# Nanobody substitutions at the surface of a cellobiose-specific IIA component

The target was the PTS system cellobiose-specific IIA component from Enterococcus.

Target sequence: MDSEKIQEISFELILASGDARTMIHQAFEQMRISSCQEAQELLDTANDSLVKAHRIQSKMLQEYASGTSFTCDILLIHAQDHLMTTMTLREVALEMLRIYQKMNRLEEAIQCRSADGE

Starting nanobody, numbered sequentially along its chain: EVQLLESGGGLVQPGGSLRLSCAASGFIFSNYSMSWVRQAPGKGPEWVSGINALDDSTYYARSVEGRFTISRDNSKNTLYLQMNSLRAEDTAVYYCAKYAGLFEPTSADNYDHRGQGTLVTVSS

Structure prediction before any mutation:
């Protein structure tokens, strides 16, 4: 695989990871205003962007395993780092979503008890 | 809304076969790893089998390897479990489970949704 193709792939990975990262940060914003359903939808959309990037990476690994030689350059390394750290950020965001959902349920329970105890 | 609807359970004799189906909706089915999880009466959930969204690699618990086959049809948004050579210890409610993404579906962890389940009873 020539260096021009590797550069094109690297930019595709960076762009897909960037799109997903934007959606993940938007999901955090929605969680803070108790819009957990919207946050879930944003995290699903982020997954769809990350799947596209990961499938590109998997094709590269298949070509390598079949004997294709290519140079691992700094841009590809950077692109891989963006992809992996974004996938990890999404995993953390999913755990945070579960926490916000629990907090919302507890808040509702407290408000119902206050109304009953008037 | 994510929905998972299992079917195909029933009563079968030891050594018999069943094919379970799971109809999925509310998400892009092909972008998510899927698994089957079972729960026998009075026991905790046990991961049975999984299929990776990226390359359709399949994984099996040691207790079912060689007897069960997981597959998916992305055009029908359906997950399958072919169960052969059934044993009494396979009696359980079988759940279809959606992972949150591309993760390897080799444990009971990282599920974000599962269905209502379908009962499989293996008895003489």
């Amino acid at each position: 695989m020539d260096s021009e193709k590797i550069q094109e792939i690297s930019f595709e990975l960076i762009l897909a990871s960037g799109d997903a990262r934007t959606m993940i940060h938007q999901a955090f914003e929605q969680m803070r205003i108790s819009s957990c359903q919207e946050a879930q939808e944003l995290l699903d959309t982020a997954n769809d962007s990350l799947v596209k990037a990961h499938r590109i990476q998997s094709k590269m690994l298949q070509e390598y395993a079949s004997g294709t030689s290519f140079t691992c350059d700094i841009l590809l390394i950077h692109a891989q780092d963006h992809l992996m750290t974004t996938m990890t950020l999404r995993e953390v965001a999913l755990e945070m979503l579960r926490i916000y959902q629990k907090m919302n349920r507890l808040e509702e329970a407290i408000q119902c008890r206050s109304a009953d105890g008037e | 809304e994510v929905q998972l609807l299992e079917s195909g359970g029933g009563l079968v004799q030891p050594g018999g076969s069943l094919r379970l189906s799971c109809a999925a909706s509310g998400f892009i089915f092909s972008n998510y790893s899927m698994s089957w999880v079972r729960q026998a009466p009075g026991k905790g959930p046990e991961w049975v089998s999984g299929i990776n969204a990226l390359d359709d690699s399949t994984y099996y618990a040691r207790s079912v390897e060689g007897r069960f086959t997981i597959s998916r049809d992305n055009s029908k948004n359906t997950l399958y479990l072919q169960m052969n050579s059934l044993r009494a210890e396979d009696t359980a409610v079988y759940y279809c489970a959606k992972y949150a993404g591309l993760f390897e579906p080799t444990s009971a962890d990282n599920y974000d949704h599962r269905g209502q389940g379908t009962l499989v009873t293996v008895s003489s």

All structures and binding outcomes described here were computed, not measured.

## The CDR3 loop

The first candidate carried Gly101Ser in the binder's CDR3, and the bottom line was improved predicted binding. Glycine had only grazed target Asn47 and Arg90, whereas serine formed a hydrogen bond with target Glu91. A small hydrogen-bond donor probably suited that carboxylate. This candidate became the working design, the base for further substitutions.

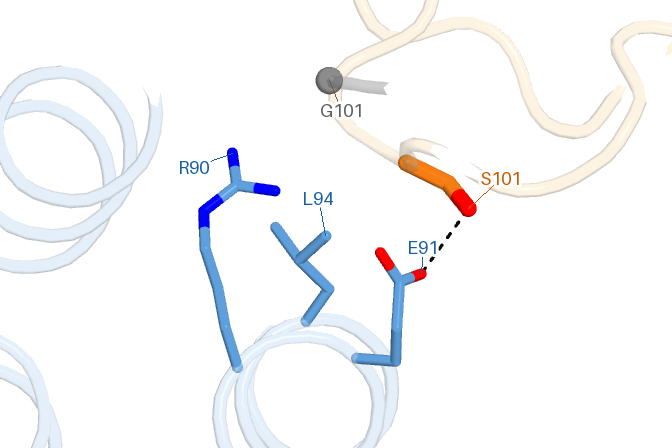
Gly101Ser, with the old binder laid onto the new pose, the old residue in gray, the new side chain in orange and target Arg90, Glu91 and Leu94 in blue. Only one of the repeated predictions is pictured each time, with dashes for its possible hydrogen bonds; the discussion ignores those that don't recur across predictions.

The binder with Asp109Gln was predicted to roughly match the working design. Neither residue kept a steady contact with the target, which may be why removing the charge mattered so little. Asp109 stayed.

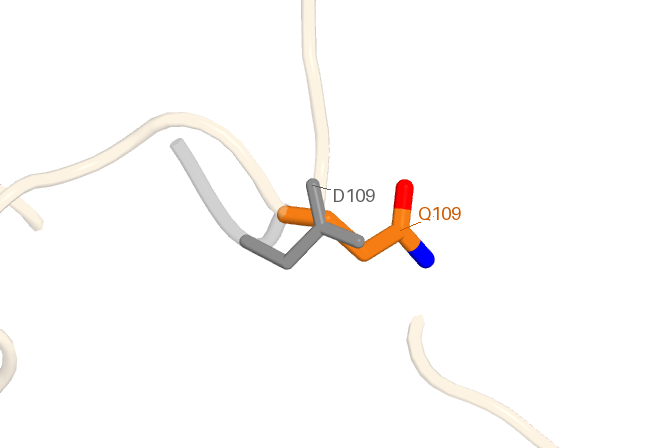
Asp109Gln, with no target residue close enough to be drawn.

There was reason to expect that Leu102Thr made binding weaker. Leucine had rested against target Val51 while its backbone hydrogen-bonded to target Glu91. Threonine still met Val51, but the backbone bond disappeared, and a new contact between binder Phe103 and target Met87 apparently did not compensate. Threonine branches close to the backbone and may have shifted the loop. Leu102 was kept.

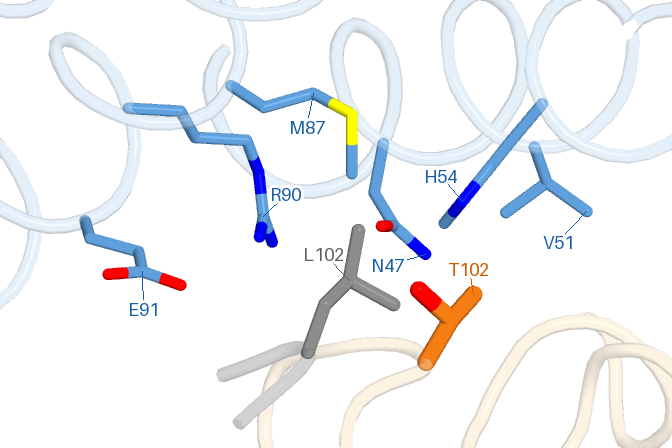
Leu102Thr among target residues including Val51, Met87 and Glu91.

## CDR1 and CDR2 along the target helix

Tyr32Pro in CDR1 and Leu54Ser in CDR2 were examined together, and the result was a large loss in predicted binding. Tyr32 had hydrogen-bonded to the backbone of target Asp44 and leaned on Asn47, while Leu54 had packed against target Val51 and His54. The candidate could not be placed reliably on the target. Losing the aromatic ring, constraining the backbone with proline or shrinking the leucine could each have contributed, and neither substitution was kept.

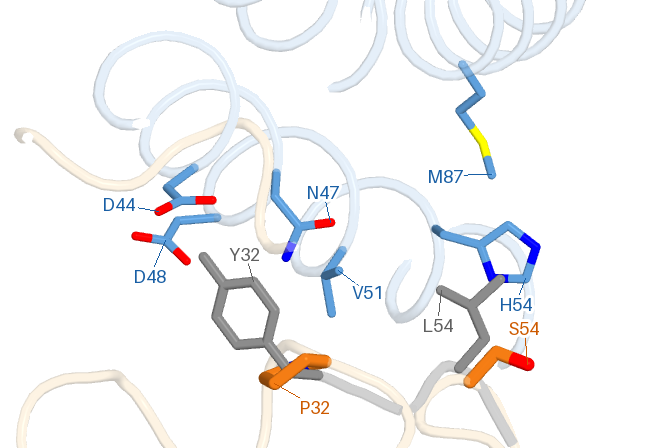
Tyr32Pro and Leu54Ser laid onto the earlier design's pose, near target Asp44, Asn47, Val51 and His54.

Once Asn31Asp was made in CDR1, the modelled interaction was severely undermined. Asn31 had hydrogen-bonded to target Asp48 and Arg55, lain against Val51 and bonded to Asn47 through its backbone. No dependable pose emerged for the candidate. Aspartate has nearly the same shape as asparagine, but trades a hydrogen-bond donor for a negative charge, which target Asp48 probably repelled. Asn31 remained.

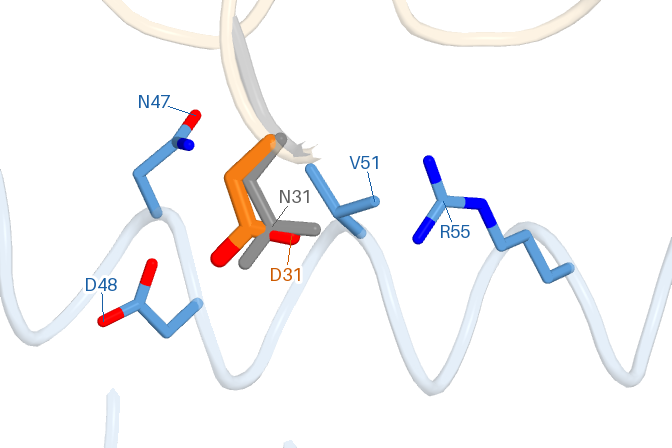
Asn31Asp laid onto the earlier design's pose, with target Asn47, Asp48, Val51 and Arg55.

## Side chains across CDR3 and CDR2

Swapped into the working design, Leu102Phe and Tyr111Phe sharply impaired predicted binding and left the pose uncertain. Leu102 had engaged target Val51 and Glu91, whereas Tyr111 had no lasting contact in the working design. That made the bulkier ring at 102 the likelier cause, although the pair could not establish it. Both were dropped.

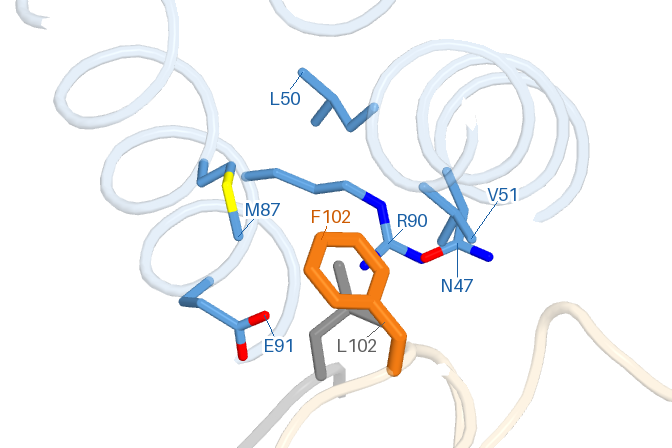
Leu102Phe laid onto the earlier design's pose, near target Leu50, Val51, Met87 and Glu91.

For Ser101Tyr, the bottom line was much poorer predicted binding. Tyrosine lay against target Glu91 and Leu94 and hydrogen-bonded to Glu95, while binder Leu102 gained contacts with target Leu50 and Met87. However, the hydrogen bonds to Glu91 from Ser101 and the Leu102 backbone were gone. The large ring seemed to have displaced the loop from an arrangement worth more than the added packing, and serine stayed.

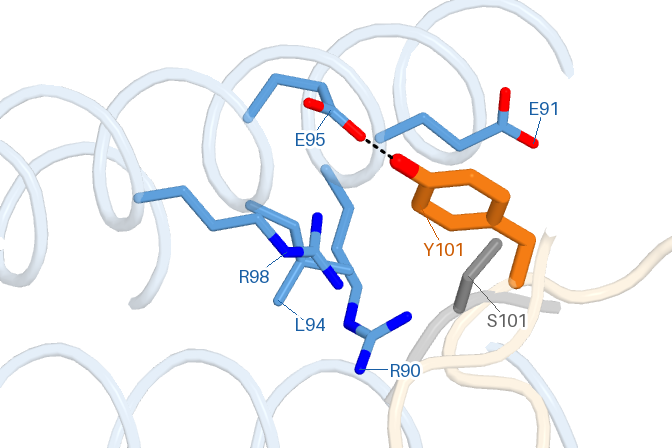
Ser101Tyr with target Arg90, Glu91, Leu94, Glu95 and Arg98.

The binder with Leu102Phe and Phe103Asn was predicted to fall far short of the working design. Leu102 had contacted target Val51 and Glu91, and Phe103 had also rested on Glu91, but their replacements could not be located with confidence. Phenylalanine at 102 was again a suspect, though a cost from asparagine could not be excluded. The pair was set aside.

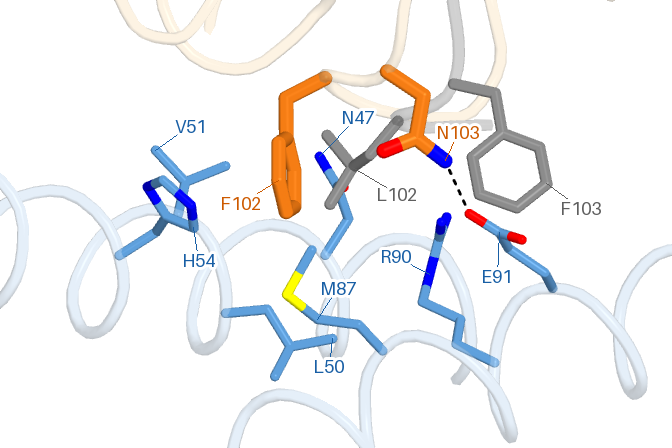
Leu102Phe and Phe103Asn among target residues including Val51, His54, Met87 and Glu91.

There was reason to expect much weaker binding from Leu102Asp combined with Asp112Asn. The first put a charge where leucine had met the nonpolar target Val51, while the second removed a negative charge close to target Asp44. Any relief from repulsion was plausibly overwhelmed by the change at 102, but there was no trustworthy pose to check this against. Neither was carried forward.

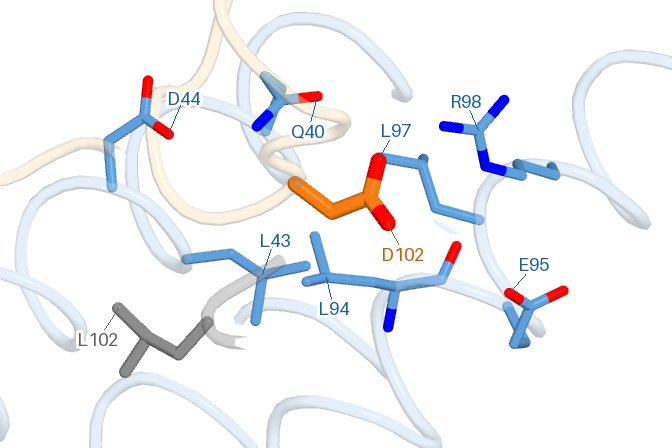
The Leu102Asp candidate laid onto the earlier design's pose, with target residues including Gln40, Asp44, Leu94 and Arg98.

When Leu54Lys and Asp109Glu were examined together, predicted binding showed a large loss, and the binder's placement was unresolved. Position 109 had no stable partner and had tolerated glutamine, so suspicion fell mainly on position 54 in CDR2. Charged lysine may have been a poor substitute for leucine against target Val51 and His54. The working design was unchanged.

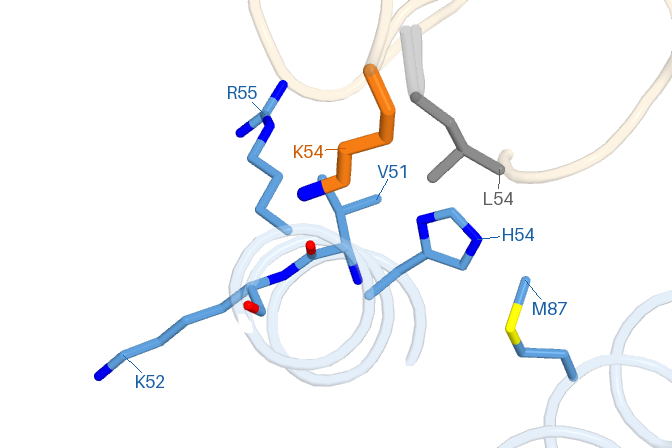
Leu54Lys laid onto the earlier design's pose, near target Val51, Lys52, His54 and Arg55.

Once Asp112Thr was made in CDR3, the modelled interaction was strengthened. Aspartate had sat near the like charge of target Asp44, whereas neutral threonine only brushed target Gln40. CDR1 gained contacts too: binder Ile28 met target Asp48, and binder Tyr32 packed against Asp44 and hydrogen-bonded to Asp48. Removing the repulsion probably let the binder settle against this acidic patch, a benefit that Leu102Asp could have masked in the earlier Asp112Asn candidate. This became the working design.

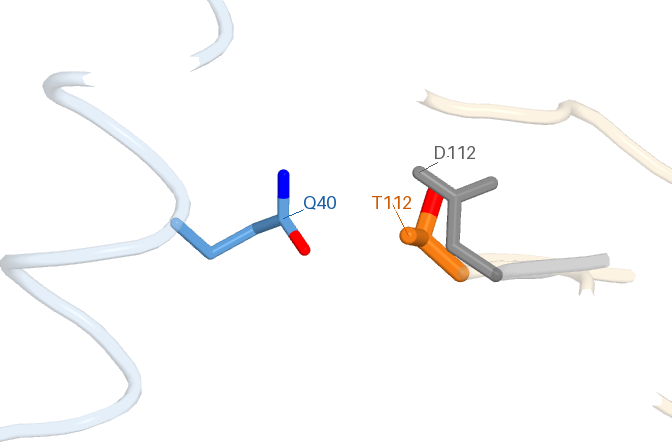
Asp112Thr beside target Gln40.

Introduced into that design, Ser101Lys and Leu102Trp greatly impaired predicted binding. Ser101 and the Leu102 backbone had been hydrogen-bonded to target Glu91, with the leucine side chain against target Val51. Lysine could in principle pair with glutamate, but no convincing pose was found. The larger side chains may have crowded the site, with their separate effects unknown. Both were discarded.

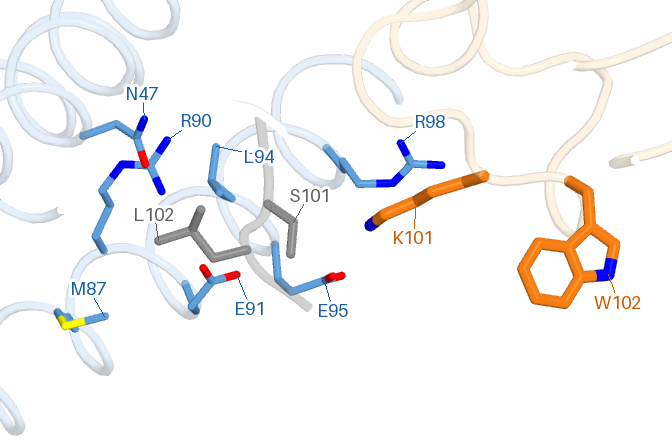
Ser101Lys and Leu102Trp laid onto the earlier design's pose, near target Met87, Arg90, Glu91 and Glu95.

The bottom line on Ser101Phe was far poorer predicted binding. Phenylalanine's side chain could not replace serine's hydrogen bond to target Glu91, and the candidate had no well-defined position on the target. Together with the tyrosine result, this suggested that position 101 had little room for a ring. Ser101 was retained.

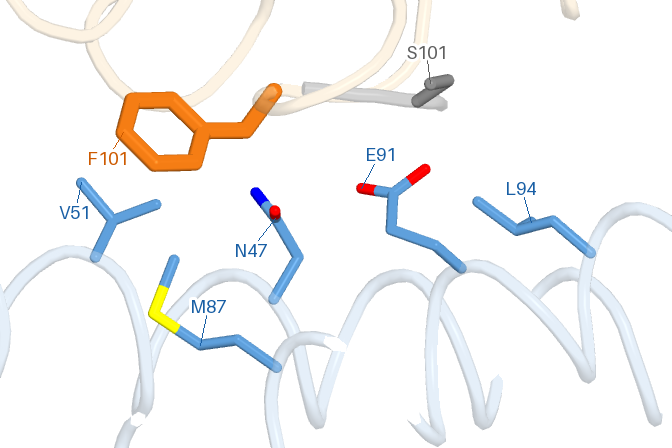
Ser101Phe laid onto the earlier design's pose, near target Met87, Glu91 and Leu94.

## Around target Arg55 and Glu91

The binder with Ser30Glu in CDR1 and Phe103Gly in CDR3 was predicted to outbind the working design. Glu30 kept serine's backbone hydrogen bond to target Arg55 and added a salt bridge to it. Gly103 scarcely reached target Glu91, where phenylalanine had packed. The new charge pair was a plausible source of the gain, but neither substitution was tried alone. Both entered the working design.

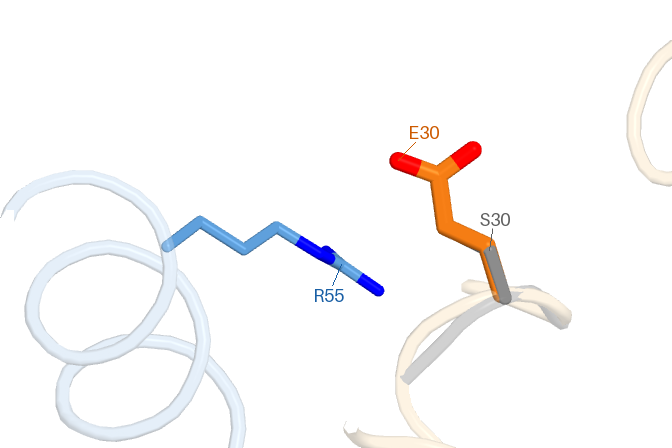
Ser30Glu beside target Arg55.

There was reason to expect that Asn31Pro made binding much weaker. Asparagine had engaged target Asn47, Asp48, Val51 and Arg55, and the proline candidate could not be positioned with any certainty. Like aspartate, proline lacked the side-chain amide that seemed to suit this spot, and it may also have distorted CDR1. Asn31 was kept.

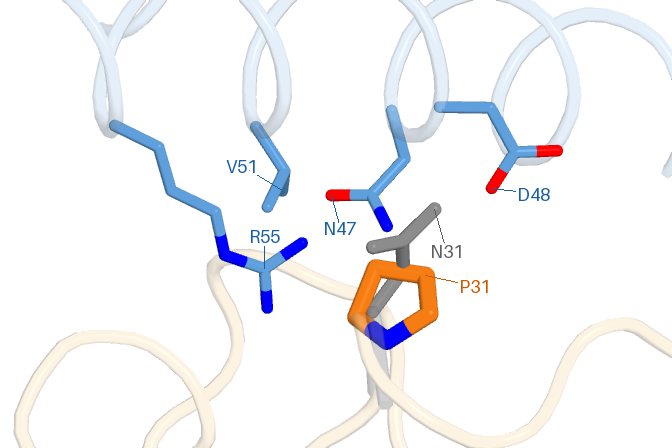
Asn31Pro laid onto the earlier design's pose, with target Asn47, Asp48, Val51 and Arg55.

## The interface as a whole

The best design combined Ser30Glu, Gly101Ser, Phe103Gly and Asp112Thr. It had a confidently modelled interface and was predicted to bind far better than the starting nanobody.

Final sequence: EVQLLESGGGLVQPGGSLRLSCAASGFIFENYSMSWVRQAPGKGPEWVSGINALDDSTYYARSVEGRFTISRDNSKNTLYLQMNSLRAEDTAVYYCAKYASLGEPTSADNYTHRGQGTLVTVSS

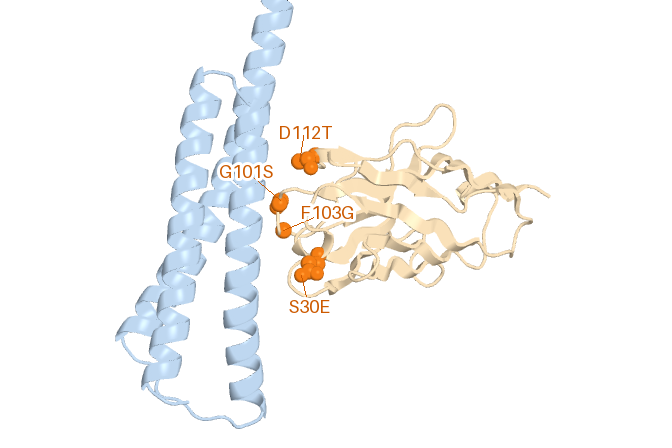
The final complex, with the target in pale blue, the binder in pale orange and the side chains that differ from the start as orange spheres.

Along the target helix from Asp44 to Arg55, the predictions favored an amide at binder position 31, flanked by Tyr32 and supported by nonpolar Ile28 and Leu54. An acidic residue at 30 appeared to suit target Arg55, at least alongside Gly103. In CDR3, they favored a small hydrogen-bond donor at 101 facing target Glu91, leucine at 102 against target Val51, and neutral threonine at 112 against target Gln40. The ring at 103 seemed dispensable. In the final model, binder Lys98 also formed a salt bridge with target Asp44, the binder's Ala100 backbone hydrogen-bonded to target Arg90, and binder Asn110 engaged target Arg98.

The predictions argued against negative charge at binder positions 31 and 112, proline at 31, aromatic rings at 101 and threonine at 102. With less certainty, because those substitutions came in pairs, they also disfavored proline at 32, serine or lysine at 54, lysine at 101, and aromatic or acidic side chains at 102.